# Editing a minibinder against a Rhodobacterales polyketide cyclase

Target sequence: MPEVTVHTTINAPVEDVWTAWDDYAHIEKFNPNLSRSFLLDGSHNTGLGAERQCTMTDGKNFIQERIVDYQPNRRMKVEIFDGTFPLKENFATIDMRQTGPNKTELHFKMEFVPKYGLLGRLMVPMMKPQFRKLLGSLIDANKAYIERGEVVARAA

Starting binder sequence: PNFDKLKGLSIEEVKEQLENIKEFKKDYFKTQEELNARLEALGDGGTPEEREEVMKFNFYDEGDLEFVEDVEEFLKELLKEKEAAQ

Co-folded model of the target and the binder:
């Protein structure tokens, strides 16, 4: 399965990093690619099976995702099961590990199967740079939010 | 572009990929219509920042369409050759 991974070191204990991501309905606070994030009807707030929609800043594109692996202070994996992007299967995994009193390594991995069969597979090299750019912006902003309280600014 | 890997496809596989290309092109042009409508709605072309936000999540551009059309041309010729050899 094609994948893209970004990583960073966050100057915080792992519990603070986890808390940011475990605020599952409100990741738009630190994700600059989103205009909205909200729980789907009937979803619990977080934990295994929680479901959310993330709407992109263009107001048109969105993803709907469900937590499929939930290990507090260690791993959250979501399945992107619906949305507007040309993908057949899509997973996002965050992994975190405390490496010092105030240092946490964060890895964000996106796995995807492109739409359109063999054509989509031939186009994977053209898709990866776009994903890497979006994920890079996310992980940099997540670091700023956790370390300095910087919330992504939004136009009213 | 080197499409030699595609020469091993069966007639049925080639036809399937041509249908996938048809679906891609349908989706691509529908997306372009929607993007153009949003760009026009900005009034006077919008600011460069406003236009970038509209286009930020467009995954496929005109170069991608050109690539897809090259694959399509190759597969159409390949199908013609394989059917003539039956």

The target is a Rhodobacterales polyketide cyclase / dehydrase and lipid transport protein, possibly just one domain. Its site combines a greasy helical surface (L118, L119, L122, M123, M126, M127, F131, L134) with loops bearing T57, D58, K60, F85, P86, K115 and Y116. The binder has 86 residues and four helices.

All structures and outcomes here are computed, not measured. Each mutant is made from the incumbent, the best design so far, and compared with it. Below, residues belong to the binder unless marked as the target's.

## E53R

E53, in helix 3, hydrogen-bonds to target T57. What does reversing its charge do?

Predicted affinity is higher, and E53R is kept. R53 only grazes target T57 and D58, while F59 gains contact with target L87. A positive charge may suit the acidic target D58 better.

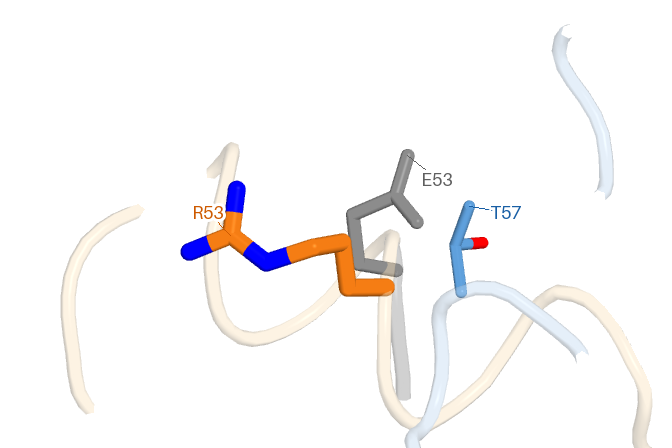
E53R beside target T57, with the old side chain gray, the new one orange and the target blue. Throughout, dashed lines are the polar contacts of just the one model drawn; the text goes by what most predictions agree on, which may be fewer bonds.

## N20F, E23V, E34I

In helix 2, N20 hydrogen-bonds to the backbone of target Y116, while E23 and E34 form salt bridges with target K115 and K60. Can hydrophobic residues replace them?

Computed binding goes down sharply. The mutant cannot be placed reliably on the target, so lost polar pairing is only a plausible explanation.

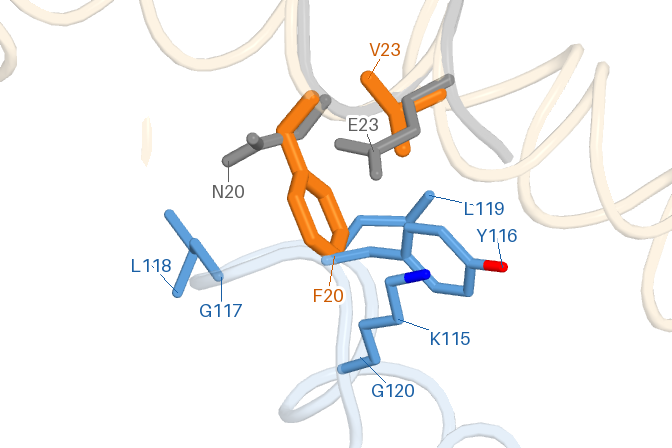
N20F and E23V overlaid on the incumbent's pose, near target K115 and Y116.

## I21W

I21, in helix 2, rests against target L119. How does tryptophan fare here?

It is predicted to be severely damaging, and no dependable binding arrangement emerges. The large ring probably lacks room.

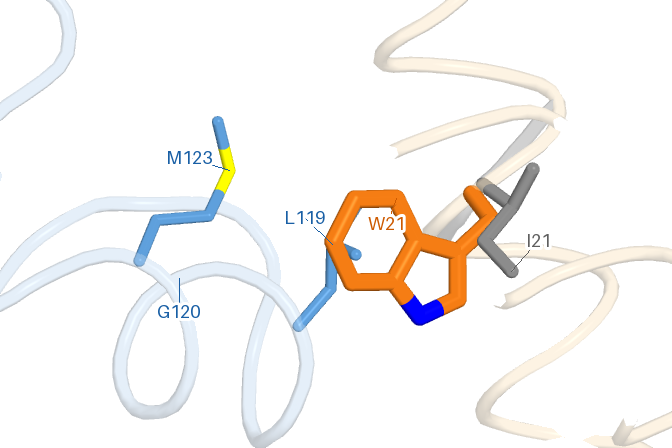
I21W overlaid on the incumbent's pose, near target L119, G120 and M123.

## N20D, R38M

N20 and R38, in helix 2, hydrogen-bond to the target backbone at Y116 and D58. What happens with aspartate and methionine?

Predicted affinity is lower. D20 still touches target Y116 and M38 touches target K60, but neither side chain can donate the old hydrogen bond. New bonds elsewhere apparently fail to compensate.

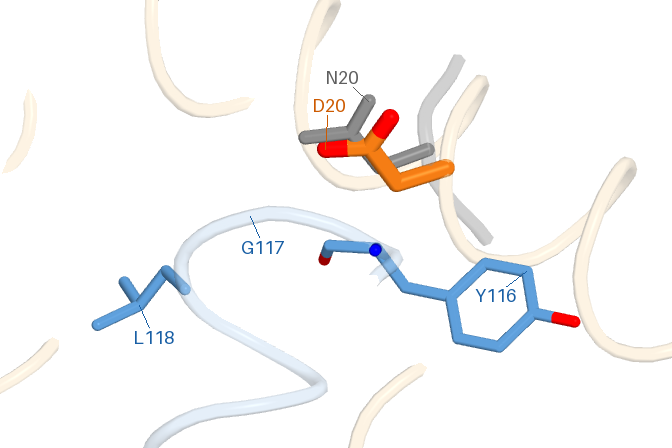
N20D beside target Y116, G117 and L118.

## Y60R

Loop residue Y60 lies against target P86 and M123. What does arginine do in its place?

The edit is predicted to be tolerated, without displacing the incumbent. R60 keeps contact with target P86 and hydrogen-bonds to target Y116, a gain perhaps offset by repulsion from target K115.

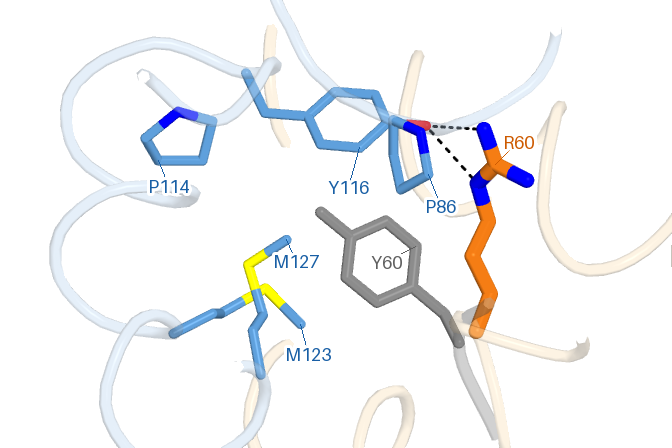
Y60R among target P86, Y116 and M123.

## V54L, D64S

V54, in helix 3, has no lasting target contact, and D64, in helix 4, meets target M123. What follows from enlarging one and neutralizing the other?

Computed binding goes up, and both edits carry forward. L54 reaches target D58, S64 only skims target M123 and M126, and Y60 hydrogen-bonds to target Y116. Added packing or less charge beside the methionines could be responsible.

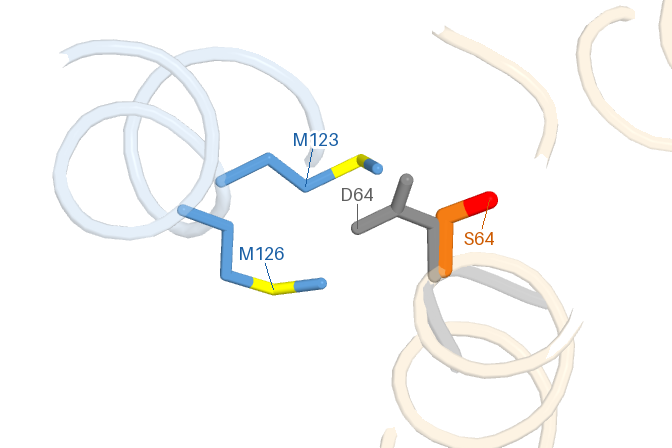
D64S beside target M123 and M126.

## Y60F, V68I

Y60 now touches target P86 and bonds to target Y116, while V68, in helix 4, contacts target L119 and M123. Do two conservative edits matter?

The predicted effect is negative. Both residues keep their neighbors, but the hydrogen bond disappears, F59 loses target P86 and V71 loses target L122. Either the missing hydroxyl or the bulkier isoleucine might unsettle the fit.

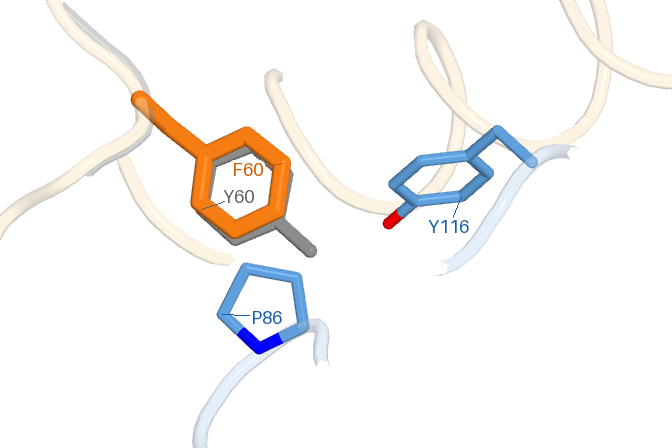
Y60F beside target P86 and Y116.

## E23Y, F67D, V71A

E23 touches target Y116. In helix 4, F67 covers target L122, M123 and M126, and V71 meets target L119 and L122. How does this trio of edits fare?

Predicted affinity is far lower. Y23 retains target Y116, but D67 and A71 hardly reach the target leucines. Stripping hydrophobic cover and putting a charge there is the likely cost.

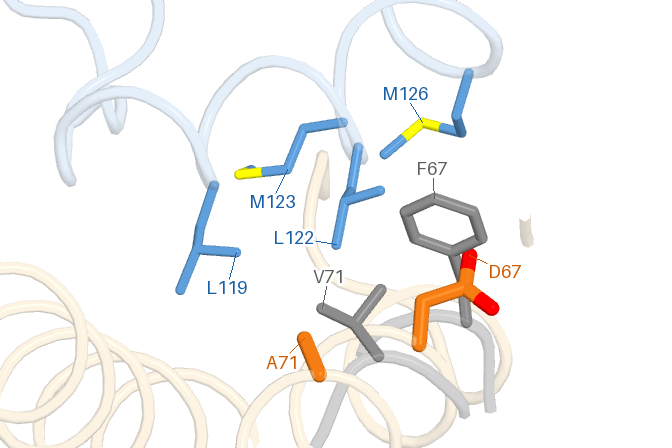
F67D and V71A facing target L119, L122, M123 and M126.

## L9V, F24Y, F57Y

Loop residue L9 touches target L118, and F24, in helix 2, contacts target Y116, L119 and M123. Loop residue F57 nestles among target N33, M56, T57, D58, F85 and L134. What do a shorter side chain and two hydroxyls bring?

Computed binding is about unchanged, so the incumbent stays. V9 loses its contact, Y24 packs as before, and Y57 adds hydrogen bonds to target T57 and the backbone of target N33. Gains and losses may cancel.

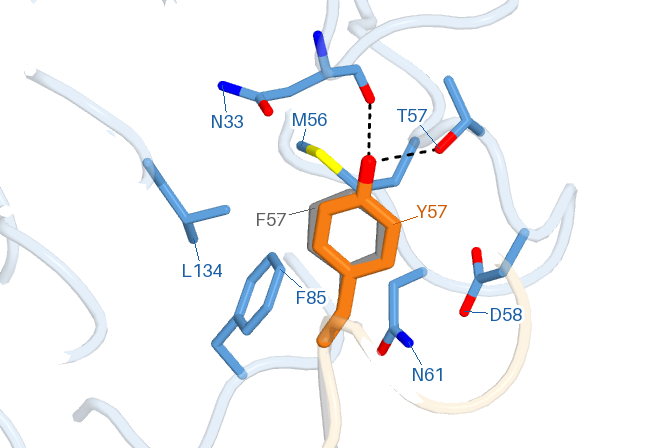
F57Y among target N33, M56, T57, D58 and F85.

## F24V

F24 spans target Y116, L119 and M123. Can valine do the same job?

The predicted effect is strongly negative. V24 misses target M123, Q17 lets go of target L118, and D27 loses its salt bridge to target K115. A ring's reach seems necessary to seat helix 2.

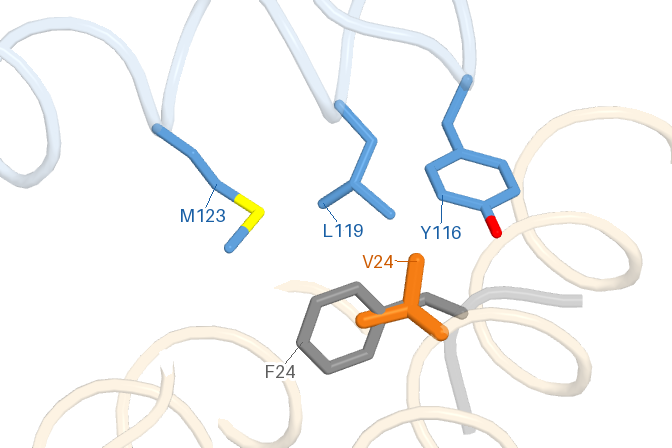
F24V beside target Y116, L119 and M123.

## D27G, Y60M, G63F

D27, in helix 2, bonds to target K115 and Y116. Y60 contacts target P86 and Y116, and G63, in helix 4, brushes target M126. What comes of replacing all three?

Computed binding goes down steeply. F63 settles against target M126, but G27 has no stable partner and M60 merely grazes target F131. A loosened hold around target Y116 probably contributes, and glycine may also weaken the helix.

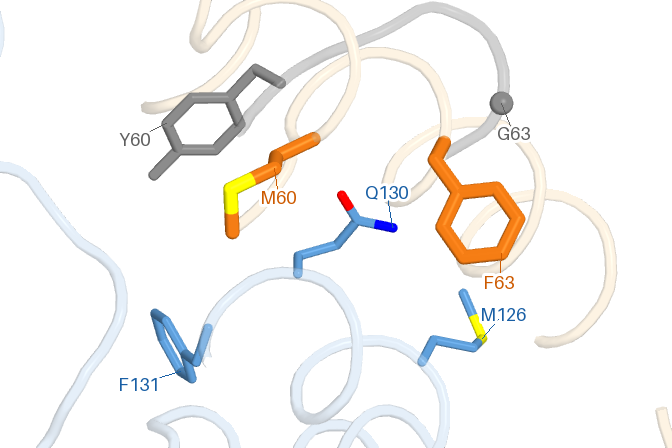
Y60M and G63F near target M126, Q130 and F131, with the incumbent overlaid on the mutant.

## Q17T, F24Y, R38Q

Along helix 2, Q17 and R38 hydrogen-bond to the target backbone at L118 and D58, and F24 contacts target Y116, L119 and M123. How does this combination compare?

It is predicted to be advantageous and becomes the incumbent. Q38 preserves the backbone bond and Y24 the packing, while T17 loses its bond. These contacts do not explain the gain, and no single edit can be credited.

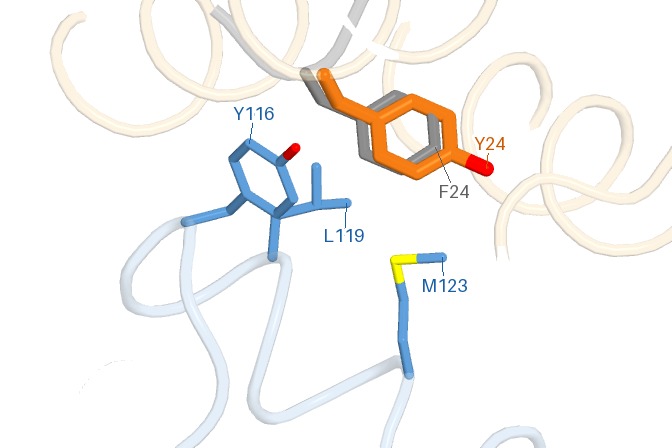
F24Y beside target Y116, L119 and M123.

## L54V, Y60F, F67I

L54 touches target D58, Y60 meets target P86 and Y116, and F67 covers target L122, M123 and M126. What happens when each is trimmed?

Predicted affinity is lower. V54 scarcely reaches target D58, F60 packs without a hydrogen bond, and I67 retains only target M126. Reduced packing is a likely cause.

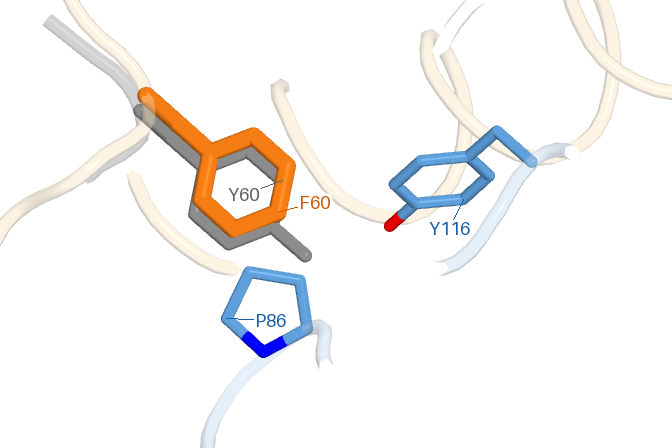
Y60F near target P86 and Y116.

## Y60F

Y60 leans on target P86 and Y116 and hydrogen-bonds to the latter. What does removing just its hydroxyl do?

The predicted effect is roughly neutral, and the incumbent stands. F60 still touches both residues, so the bond appears dispensable. This points to the accompanying edits in the earlier Y60F mutants, although V68I is tested on a different incumbent.

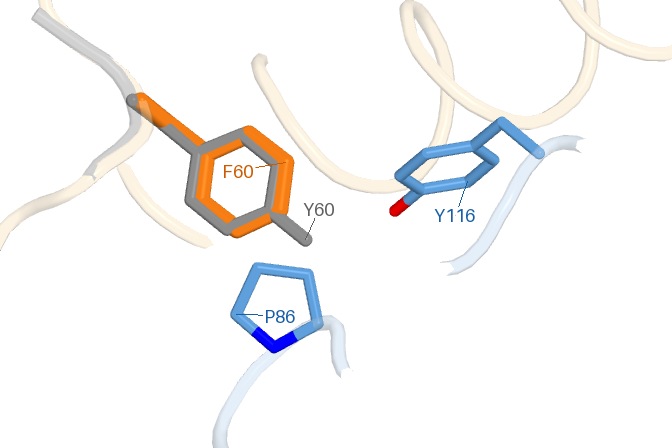
Y60F with target P86 and Y116.

## N20W, E23D, V68L

N20 bonds to the backbone of target Y116, E23 pairs with target K115, and V68 contacts target L119 and M123. How does resizing them play out?

Predicted affinity is much lower, and the binder sits differently. W20 meets target P86, M123 and M127, D23 pairs with target K60, and L68 touches target M123 and M126. The added bulk may be incompatible with the original fit.

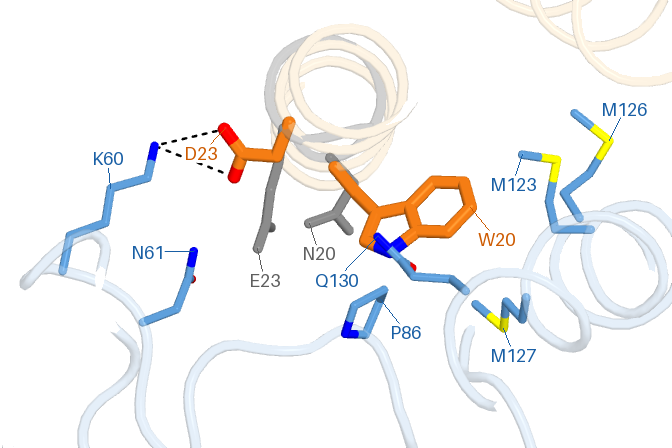
N20W and E23D near target K60, P86, M123 and M127, with the incumbent overlaid on the mutant.

## L6R, E23R

L6, in helix 1, touches target L122, while E23 pairs with target K115 and rests on target Y116. What do two arginines do?

They are predicted to be highly damaging. Neither holds a target contact, and D27 also loses its salt bridge. Repulsion from target K115 and lost hydrophobic packing could both contribute.

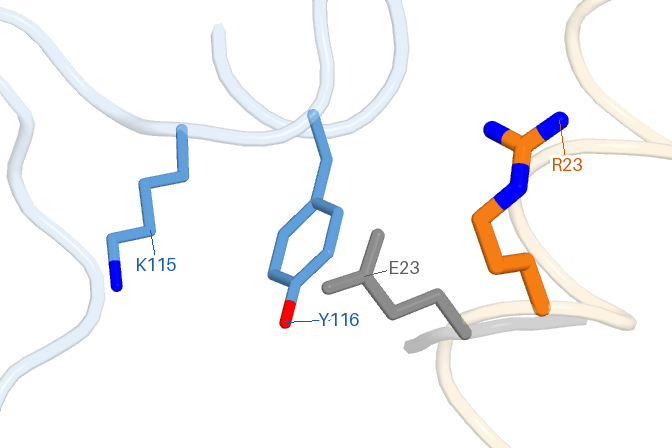
E23R beside target K115 and Y116.

## The resulting design

The best design carries Q17T, F24Y, R38Q, E53R, V54L and D64S, and its predicted affinity is far higher than the starting binder's.

Final sequence: PNFDKLKGLSIEEVKETLENIKEYKKDYFKTQEELNAQLEALGDGGTPEERERLMKFNFYDEGSLEFVEDVEEFLKELLKEKEAAQ

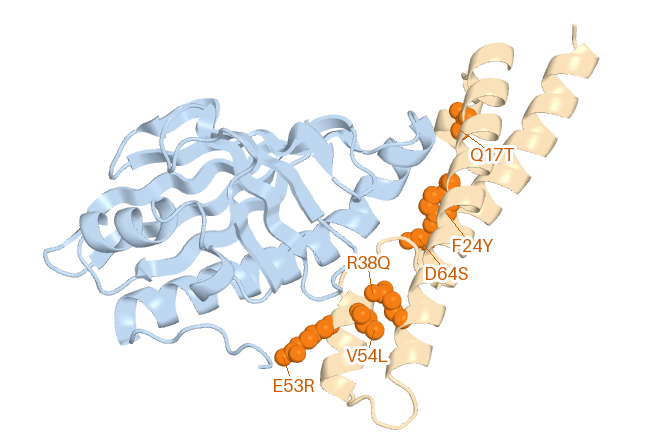
The final complex, with the target pale blue, the binder pale orange and the edited side chains as orange spheres.

## What this target wants

The predictions favor hydrophobic cover of the target's leucines and methionines by I21, F67, V68, V71 and an aromatic ring at 24, assisted by L6 and L9. Loop rings F57 and F59 pack around target F85. Position 60 is more permissive, accepting tyrosine, phenylalanine or arginine.

Around this core, they favor hydrogen-bond donors at 20 and 38 for the target backbone, and acidic residues at 23, 27 and 34 facing target K115 and K60. Arginine is preferred to glutamate at 53, and L54 with S64 is favored as a pair.

The predictions argue against tryptophan at 21 and valine at 24. With less certainty, because the edits come in groups, they also discourage bulky rings at 20, larger residues at 68, smaller or charged ones at 67, glycine at 27, and positive charge at 6 or 23.